# Binder design against ubiquitin-related modifier 1

The target is the ubiquitin-related modifier 1 homolog from Ceratosolen solmsi marchali.

Target sequence: MTECSDKLPLTIEFGGGVELLLYDKIKKHNISLPGDRIWTLGDLVLWLKNNMIKERCELFIQNDTVRPGILVLVNDADWELLGQTKYVLQPHDSVLFISTLHGG

Starting minibinder: NNEREERSKENLKRIVYLLEEKRKAVKAGDLKRLLELHKEMVELIKKIVKEEDFDAAAIAIAVLEMIREGIRELEAQ

Co-folded model of the target and the binder:
């Protein structure tokens, strides 16, 4: 039995310039995490830092969480109302990170 | 372009309206209204970012944080 026979499929989307920090600079990603463990939003943020962020990670992550000023939506709901980093990801969740990196 | 400028003015008017409604809801202790305003602001931010109106987006995100603070304050009571 392979250790990843169950998967946690997610859609990850970036907007407002956050995508420019990524290796591929692509806004929308369909990913599959190993489903044999529980993943929180906090776990996802660290995974993104380690696997997709190419440079200037301080513009995305601060103090082991998303930088203040970045809006995080899970299925169109603000993570602030869902428990932030403690929210437990569900299969097919859509997570959107929005910032204005050029600063308004 | 005039259409973009008019859209931006409308966006700013919506942001100001939501800020005024937030102030009233906080004063009244109306958590349900604050949660509604929060949802409306999130939808507005998504629209503004899609329109690439980054100045309005920065203002809207700042107002959203003020709405979040109001929600946290009322929930702590």
């Amino acid at each position: 039995m392979t250790e990843c026979s169950d998967k946690l499929p997610l859609t990850i989307e970036f907007g407002g310039g956050v995508e420019l920090l990524l290796y591929d600079k692509i806004k929308k990603h369909n990913i599959s995490l190993p489903g044999d463990r529980i993943w929180t939003l906090g776990d996802l943020v660290l995974w993104l830092k380690n696997n997709m962020i190419k440079e200037r990670c301080e513009l995305f992550i601060q103090n082991d969480t998303v930088r203040p000023g970045i809006l995080v939506l899970v299925n169109d709901a603000d993570w602030e109302l869902l428990g932030q980093t403690k929210y437990v990801l569900q299969p097919h969740d859509s997570v959107l990170f929005i910032s204005t990196l050029h600063g308004g | 372009n005039n259409e973009r400028e008019e859209r931006s003015k409308e966006n700013l008017k919506r942001i100001v309206y939501l800020l005024e409604e937030k102030r009233k809801a906080v004063k009244a202790g109306d958590l349900k209204r604050l949660l509604e305003l929060h949802k409306e602001m999130v939808e507005l931010i998504k629209k503004i970012v899609k329109e690439e109106d980054f100045d309005a987006a920065a203002i809207a995100i700042a107002v959203l944080e003020m709405i979040r603070e109001g929600i946290r304050e009322l929930e702590a009571q």

Every structure and every effect on binding described here comes from computation, not from experiment.

## Round 1

Problem: What does the swap A58P, in the binder's third helix, do to binding?

Solution: Predicted binding is essentially unchanged. A58 only grazes target T100, and proline makes no lasting contact, while binder I61 settles against T100. Position 58 seems to have little to lose. The starting design remains the parent sequence.

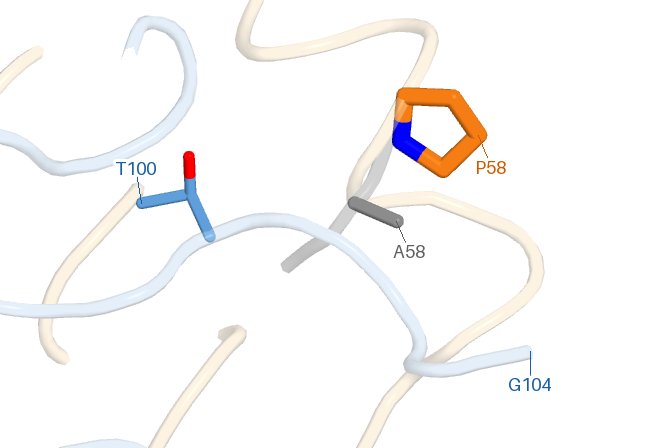
A58P near target T100 and G104, with the old side chain in gray, the new one in orange and target residues in blue. Only one of the repeated predictions is pictured each time, with dashes for its possible hydrogen bonds; the discussion ignores those that don't recur across predictions.

## Round 2

Problem: How does the binder fare with H38Y, I45V and V49H together in its second helix?

Solution: It is predicted to bind far worse, and the swaps are dropped. In the parent sequence, H38 hydrogen-bonds to target D78 and rests against L81, while I45 and V49 cover the target's strand residues L71 and I98, respectively. The variant has no reliable placement. Added bulk at 38, lost bulk at 45 or polarity at 49 could each contribute.

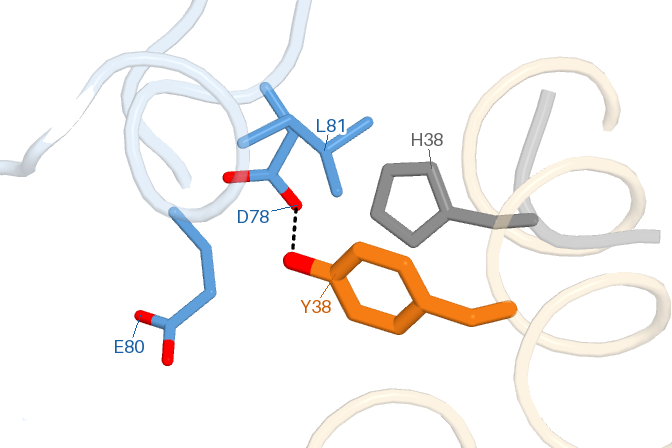
H38Y with target D78, E80 and L81.

## Round 3

Problem: What follows from A58N, which gives the binder a small polar side chain?

Solution: The prediction for binding hardly moves. Where alanine only brushes target T100, asparagine lies against it and forms a hydrogen bond. That bond may merely replace one made with water, yielding little net gain. The swap is not kept.

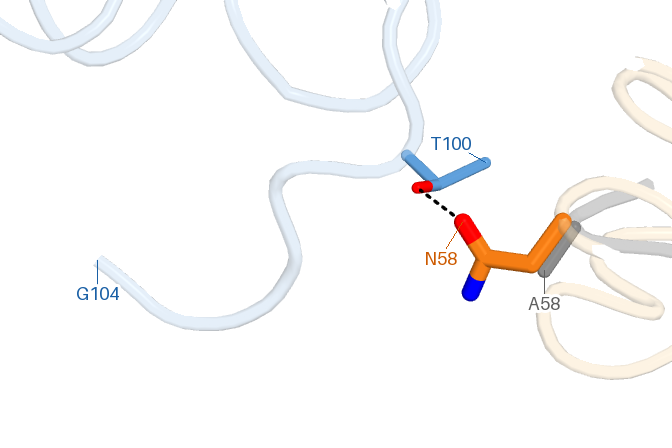
A58N with target T100 and G104.

## Round 4

Problem: How does V49M, in the binder's second helix, affect binding?

Solution: The variant is predicted to bind worse, so valine stays. Both side chains meet target I98, and the contacts alone do not explain the loss. Compact valine may fit this hydrophobic spot better than long, flexible methionine.

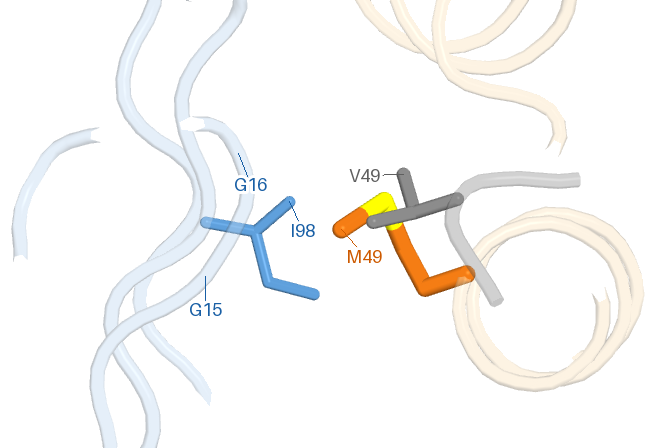
V49M with target G15, G16 and I98.

## Round 5

Problem: What happens when I45L exchanges a binder isoleucine for its isomer?

Solution: Worse binding is predicted, and the swap is set aside. I45 sits firmly against target L71, whereas leucine only skims it. Leucine branches one carbon farther from the backbone, which probably puts its bulk in a less useful place.

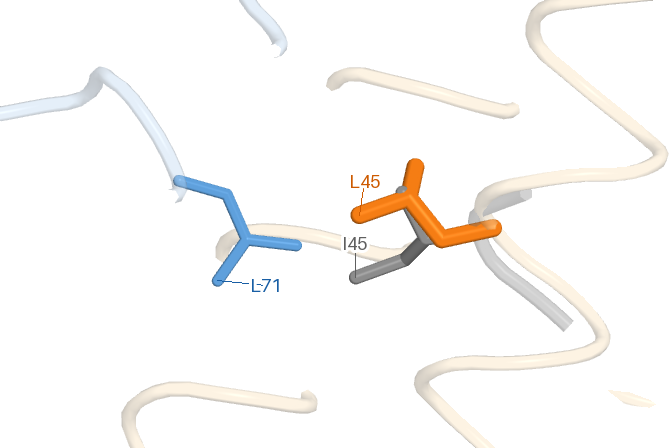
I45L with target L71.

## Round 6

Problem: What is the effect of I61L, in the binder's third helix?

Solution: This design is predicted to bind better and becomes the parent sequence. I61 makes only glancing contact with target G69, but leucine reaches the hydrophobic side chain of target L71. Its shape apparently fills this space better. The same exchange thus has opposite effects at binder positions 45 and 61.

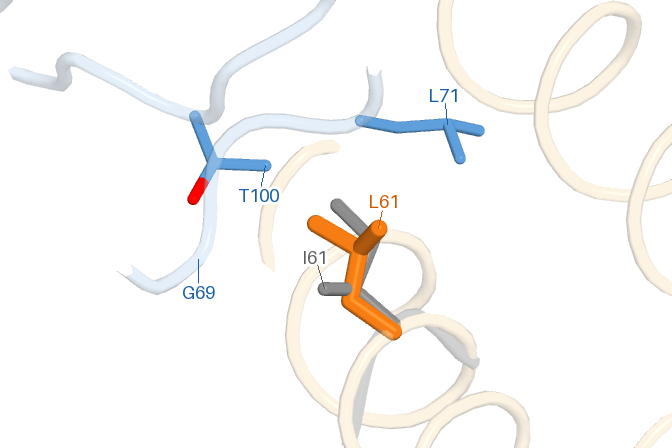
I61L with target G69, L71 and T100.

## Round 7

Problem: With L61 in place, how does the binder respond to A58P?

Solution: Modelled binding stays about level, and the swap is not adopted. Proline lightly touches target T100, as alanine does, and also brushes L101. Binder L61 shifts from target L71 to G69 and T100, which suggests that it has more than one comparable resting place.

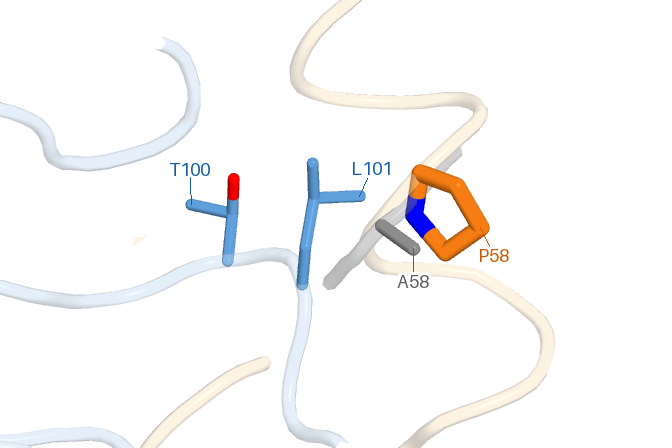
A58P with target T100 and L101.

## Round 8

Problem: What do A58R, L61S and R68E do together in the binder's third helix?

Solution: The variant is predicted to bind far worse and is discarded. No trustworthy complex emerges. In the parent sequence, R68 forms a salt bridge with target D78 and lies against E80, so glutamate would face like charges. Serine also gives up the hydrophobic bulk that L61 sets against target L71, and arginine may crowd target T100. The blame cannot be assigned to one swap.

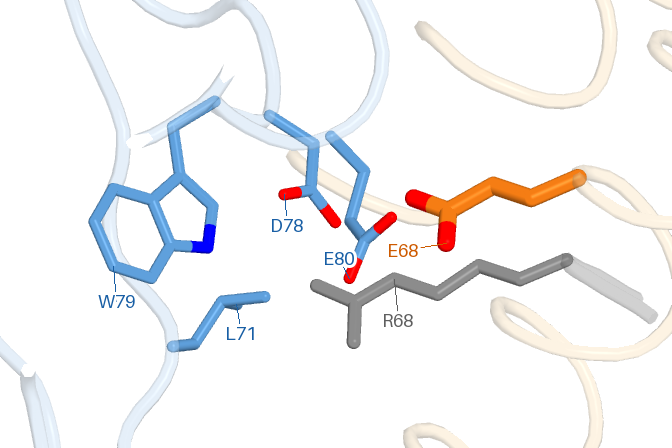
R68E with target L71, D78, W79 and E80.

## Round 9

Problem: How does K46R, which preserves a positive charge in the binder's second helix, turn out?

Solution: Arginine is predicted to bind worse here, so lysine stays. Both lie against target L73 and form a salt bridge with D76. Binder A58 also gains contact with target T100, and binder E43 no longer sits near the similarly charged D76. These changes do not account for the loss, though lysine's slimmer tip may fit more easily.

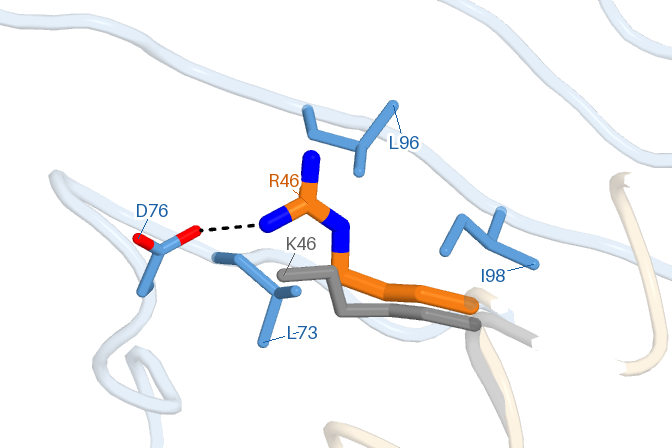
K46R with target L73, D76, L96 and I98.

## Round 10

Problem: What results from L64Y, which puts an aromatic ring in the binder's third helix?

Solution: The design is predicted to bind far worse, and L64 is retained. Tyrosine keeps leucine's contact with target L71 and adds a hydrogen bond to D78, but its neighbors rearrange. Binder R68 trades its salt bridge with target D78 for one with E80, binder H38 loses target L81, and binder L61 moves from target L71 to S99 and T100. The ring probably disturbs more than its new bond repays.

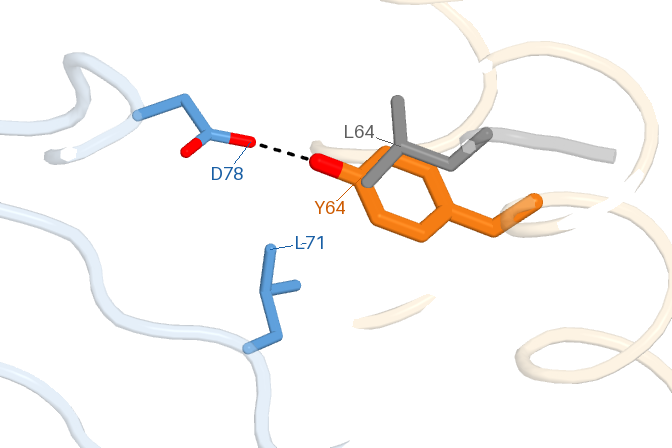
L64Y with target L71 and D78.

## Round 11

Problem: How does the binder do with K46M, F54Y and L61I combined?

Solution: It is predicted to bind worse, leaving the parent sequence unchanged. Methionine still touches target L73 and D76 but cannot form lysine's salt bridge. Tyrosine meets target G16 and H102, just as phenylalanine does. Isoleucine gives up target L71 and only grazes G69 and T100. Undoing round 6 and losing the salt bridge are both plausible costs, and the effect of F54Y alone is unknown.

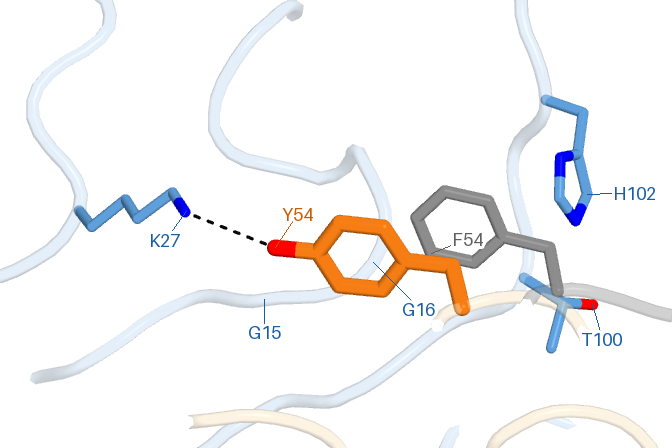
F54Y with target G15, G16, K27, T100 and H102.

## Round 12

Problem: What does H38N, in the binder's second helix, do to binding?

Solution: The variant is predicted to bind far better and takes over as the parent sequence. Like histidine, asparagine hydrogen-bonds to target D78 and lies against D78 and L81. Binder L61 gains target G69, while binder L61 and L64 both lose target L71. The contacts do not explain so large a gain. Perhaps the smaller amide makes the same bond while letting the helix sit more comfortably.

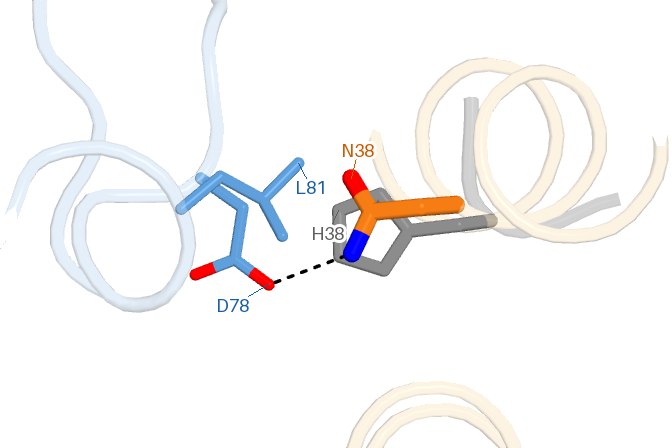
H38N with target D78 and L81.

## Round 13

Problem: What comes of making K39H, V42T and E43Q together in the binder's second helix?

Solution: Better binding is predicted, and all three swaps pass into the parent sequence. H39 brushes target D76, whereas K39 has no lasting contact. T42 keeps valine's contact with target L73 and adds L71 and D78, plausibly because threonine's methyl and hydroxyl suit a boundary between hydrophobic and acidic residues. Q43 lightly touches target L73 and D76 without the negative charge of E43, which may relieve repulsion. No swap can be credited individually.

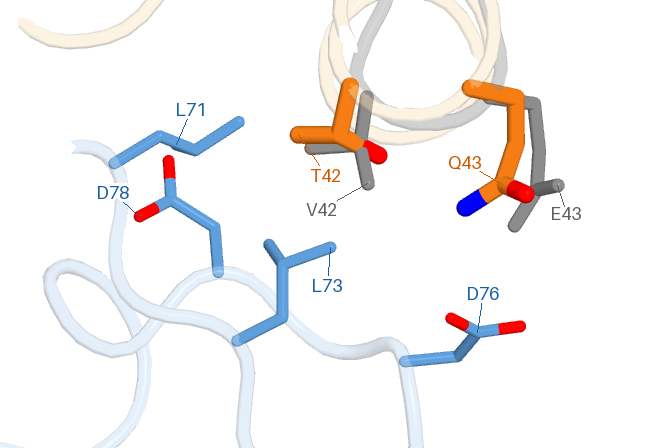
V42T and E43Q with target L71, L73, D76 and D78.

## Round 14

Problem: What happens with E3A and E6A in the binder's first helix, along with A58P?

Solution: No appreciable change in binding is predicted, and the swaps are left behind. Positions 3 and 6 stay clear of the target before and after, and proline skims target T100 much as alanine does. Position 58 again appears tolerant.

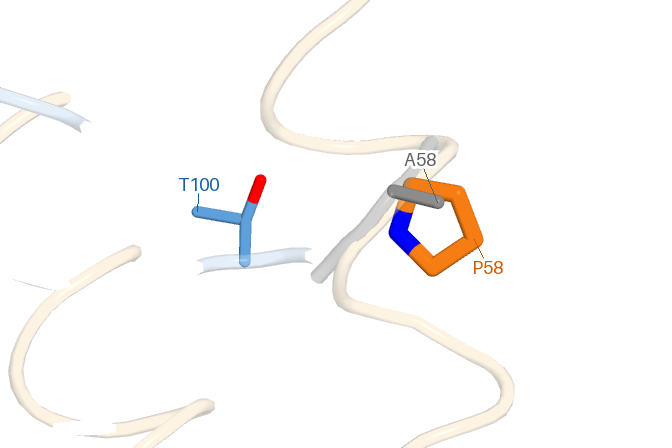
A58P with target T100.

## Round 15

Problem: How do E5R, E6A and L19D, all in the binder's first helix, affect binding?

Solution: The variant is expected to bind about as well as the parent sequence, which stands. None of these positions engages the target with either side chain, probably explaining why even a charge reversal goes unfelt. This does not show whether the swaps affect the binder's own stability.

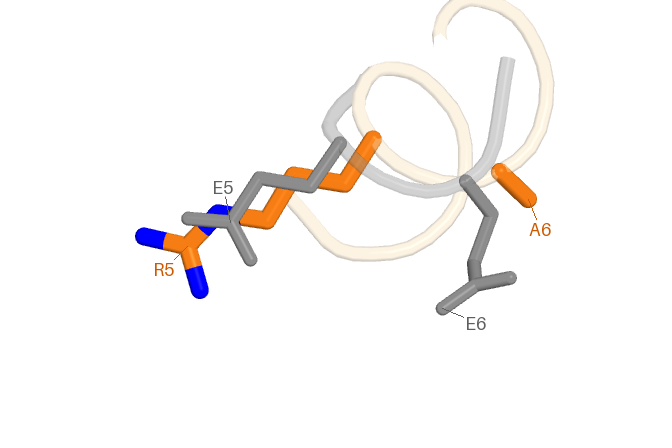
E5R and E6A, with no target residue close enough to be drawn.

## Round 16

Problem: What is the outcome of I59L, in the binder's third helix?

Solution: Computed binding holds roughly steady, and isoleucine stays. Neither side chain maintains contact with the target. Unlike at binder positions 45 and 61, there seems to be no target surface here to tell the isomers apart.

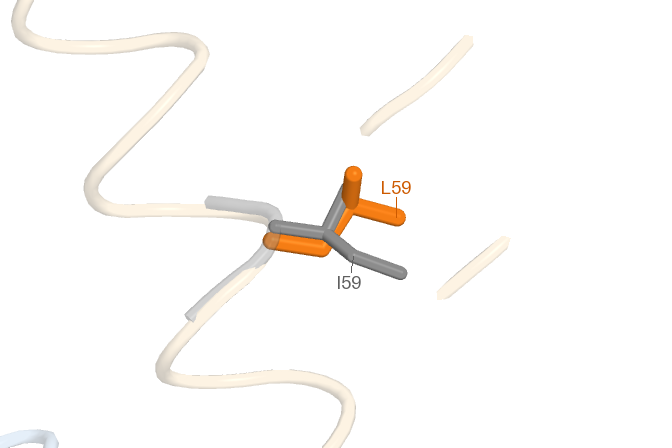
I59L, with no target residue close enough to be drawn.

## Round 17

Problem: How does the binder fare with K46E, V49F and L61F together?

Solution: It is predicted to bind far worse, so the swaps are rejected. In the parent sequence, K46 lies across target L73, L96 and I98 and pairs with D76, while V49 meets target I98 and L61 meets target G69 and T100. The variant cannot be placed with confidence. Glutamate would likely repel D76, and the rings may be too large, but these effects cannot be separated.

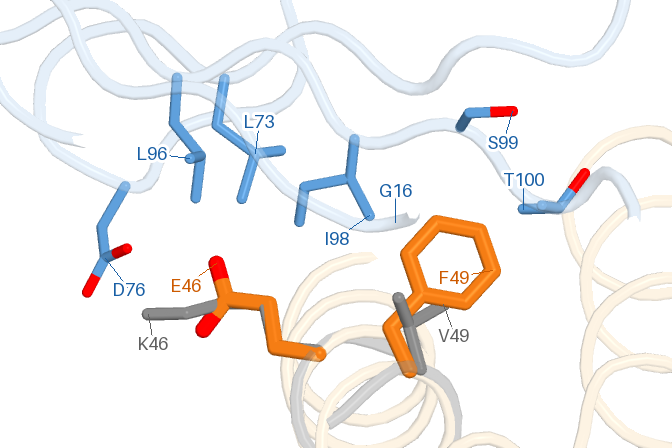
K46E and V49F, laid onto the earlier design's pose, with target G16, L73, D76, L96 and I98.

## What the target wants from a binder

The best design comes from round 13 and carries H38N, K39H, V42T, E43Q and I61L. It is predicted to bind far better than the start, with a confidently modelled interface.

Final sequence: NNEREERSKENLKRIVYLLEEKRKAVKAGDLKRLLELNHEMTQLIKKIVKEEDFDAAAIALAVLEMIREGIRELEAQ

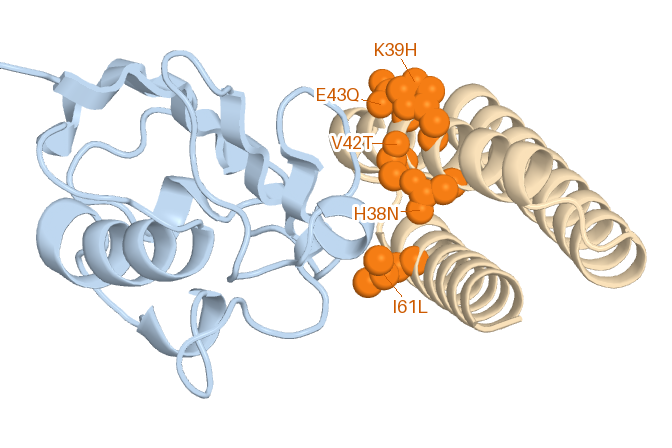
The whole final complex, with the target in pale blue, the binder in pale orange and side chains that differ from the start as orange spheres.

The predictions favor closely fitted aliphatic side chains over the target's hydrophobic strands: binder I45 against L71 and binder V49 against I98. Nearby, they prefer leucine to isoleucine at binder position 61, which ends up against target G69 and T100, and leucine to tyrosine at 64. At the edges, binder F54 meets target G16 and H102, A57 meets T100, and L35 and I71 meet L81, though no round tests these residues alone.

For the target's acidic residues, the predictions favor small polar partners and positive charges. Binder N38, the largest single-swap gain, hydrogen-bonds to target D78. Binder K46 forms a salt bridge with target D76, as R68 does with D78 and R72 with E80. T42 and neutral Q43 are favored as part of a set with H39.

The predictions argue against L45, M49, R46 and Y64 in the binder and, on the less direct evidence of combined swaps, against acidic residues at 46 or 68. The swaps tried at 59 and in the first helix, and proline or asparagine at 58, make little difference. Overall, the predictions favor side chains that fit their space, and an extra hydrogen bond is no guarantee of a gain.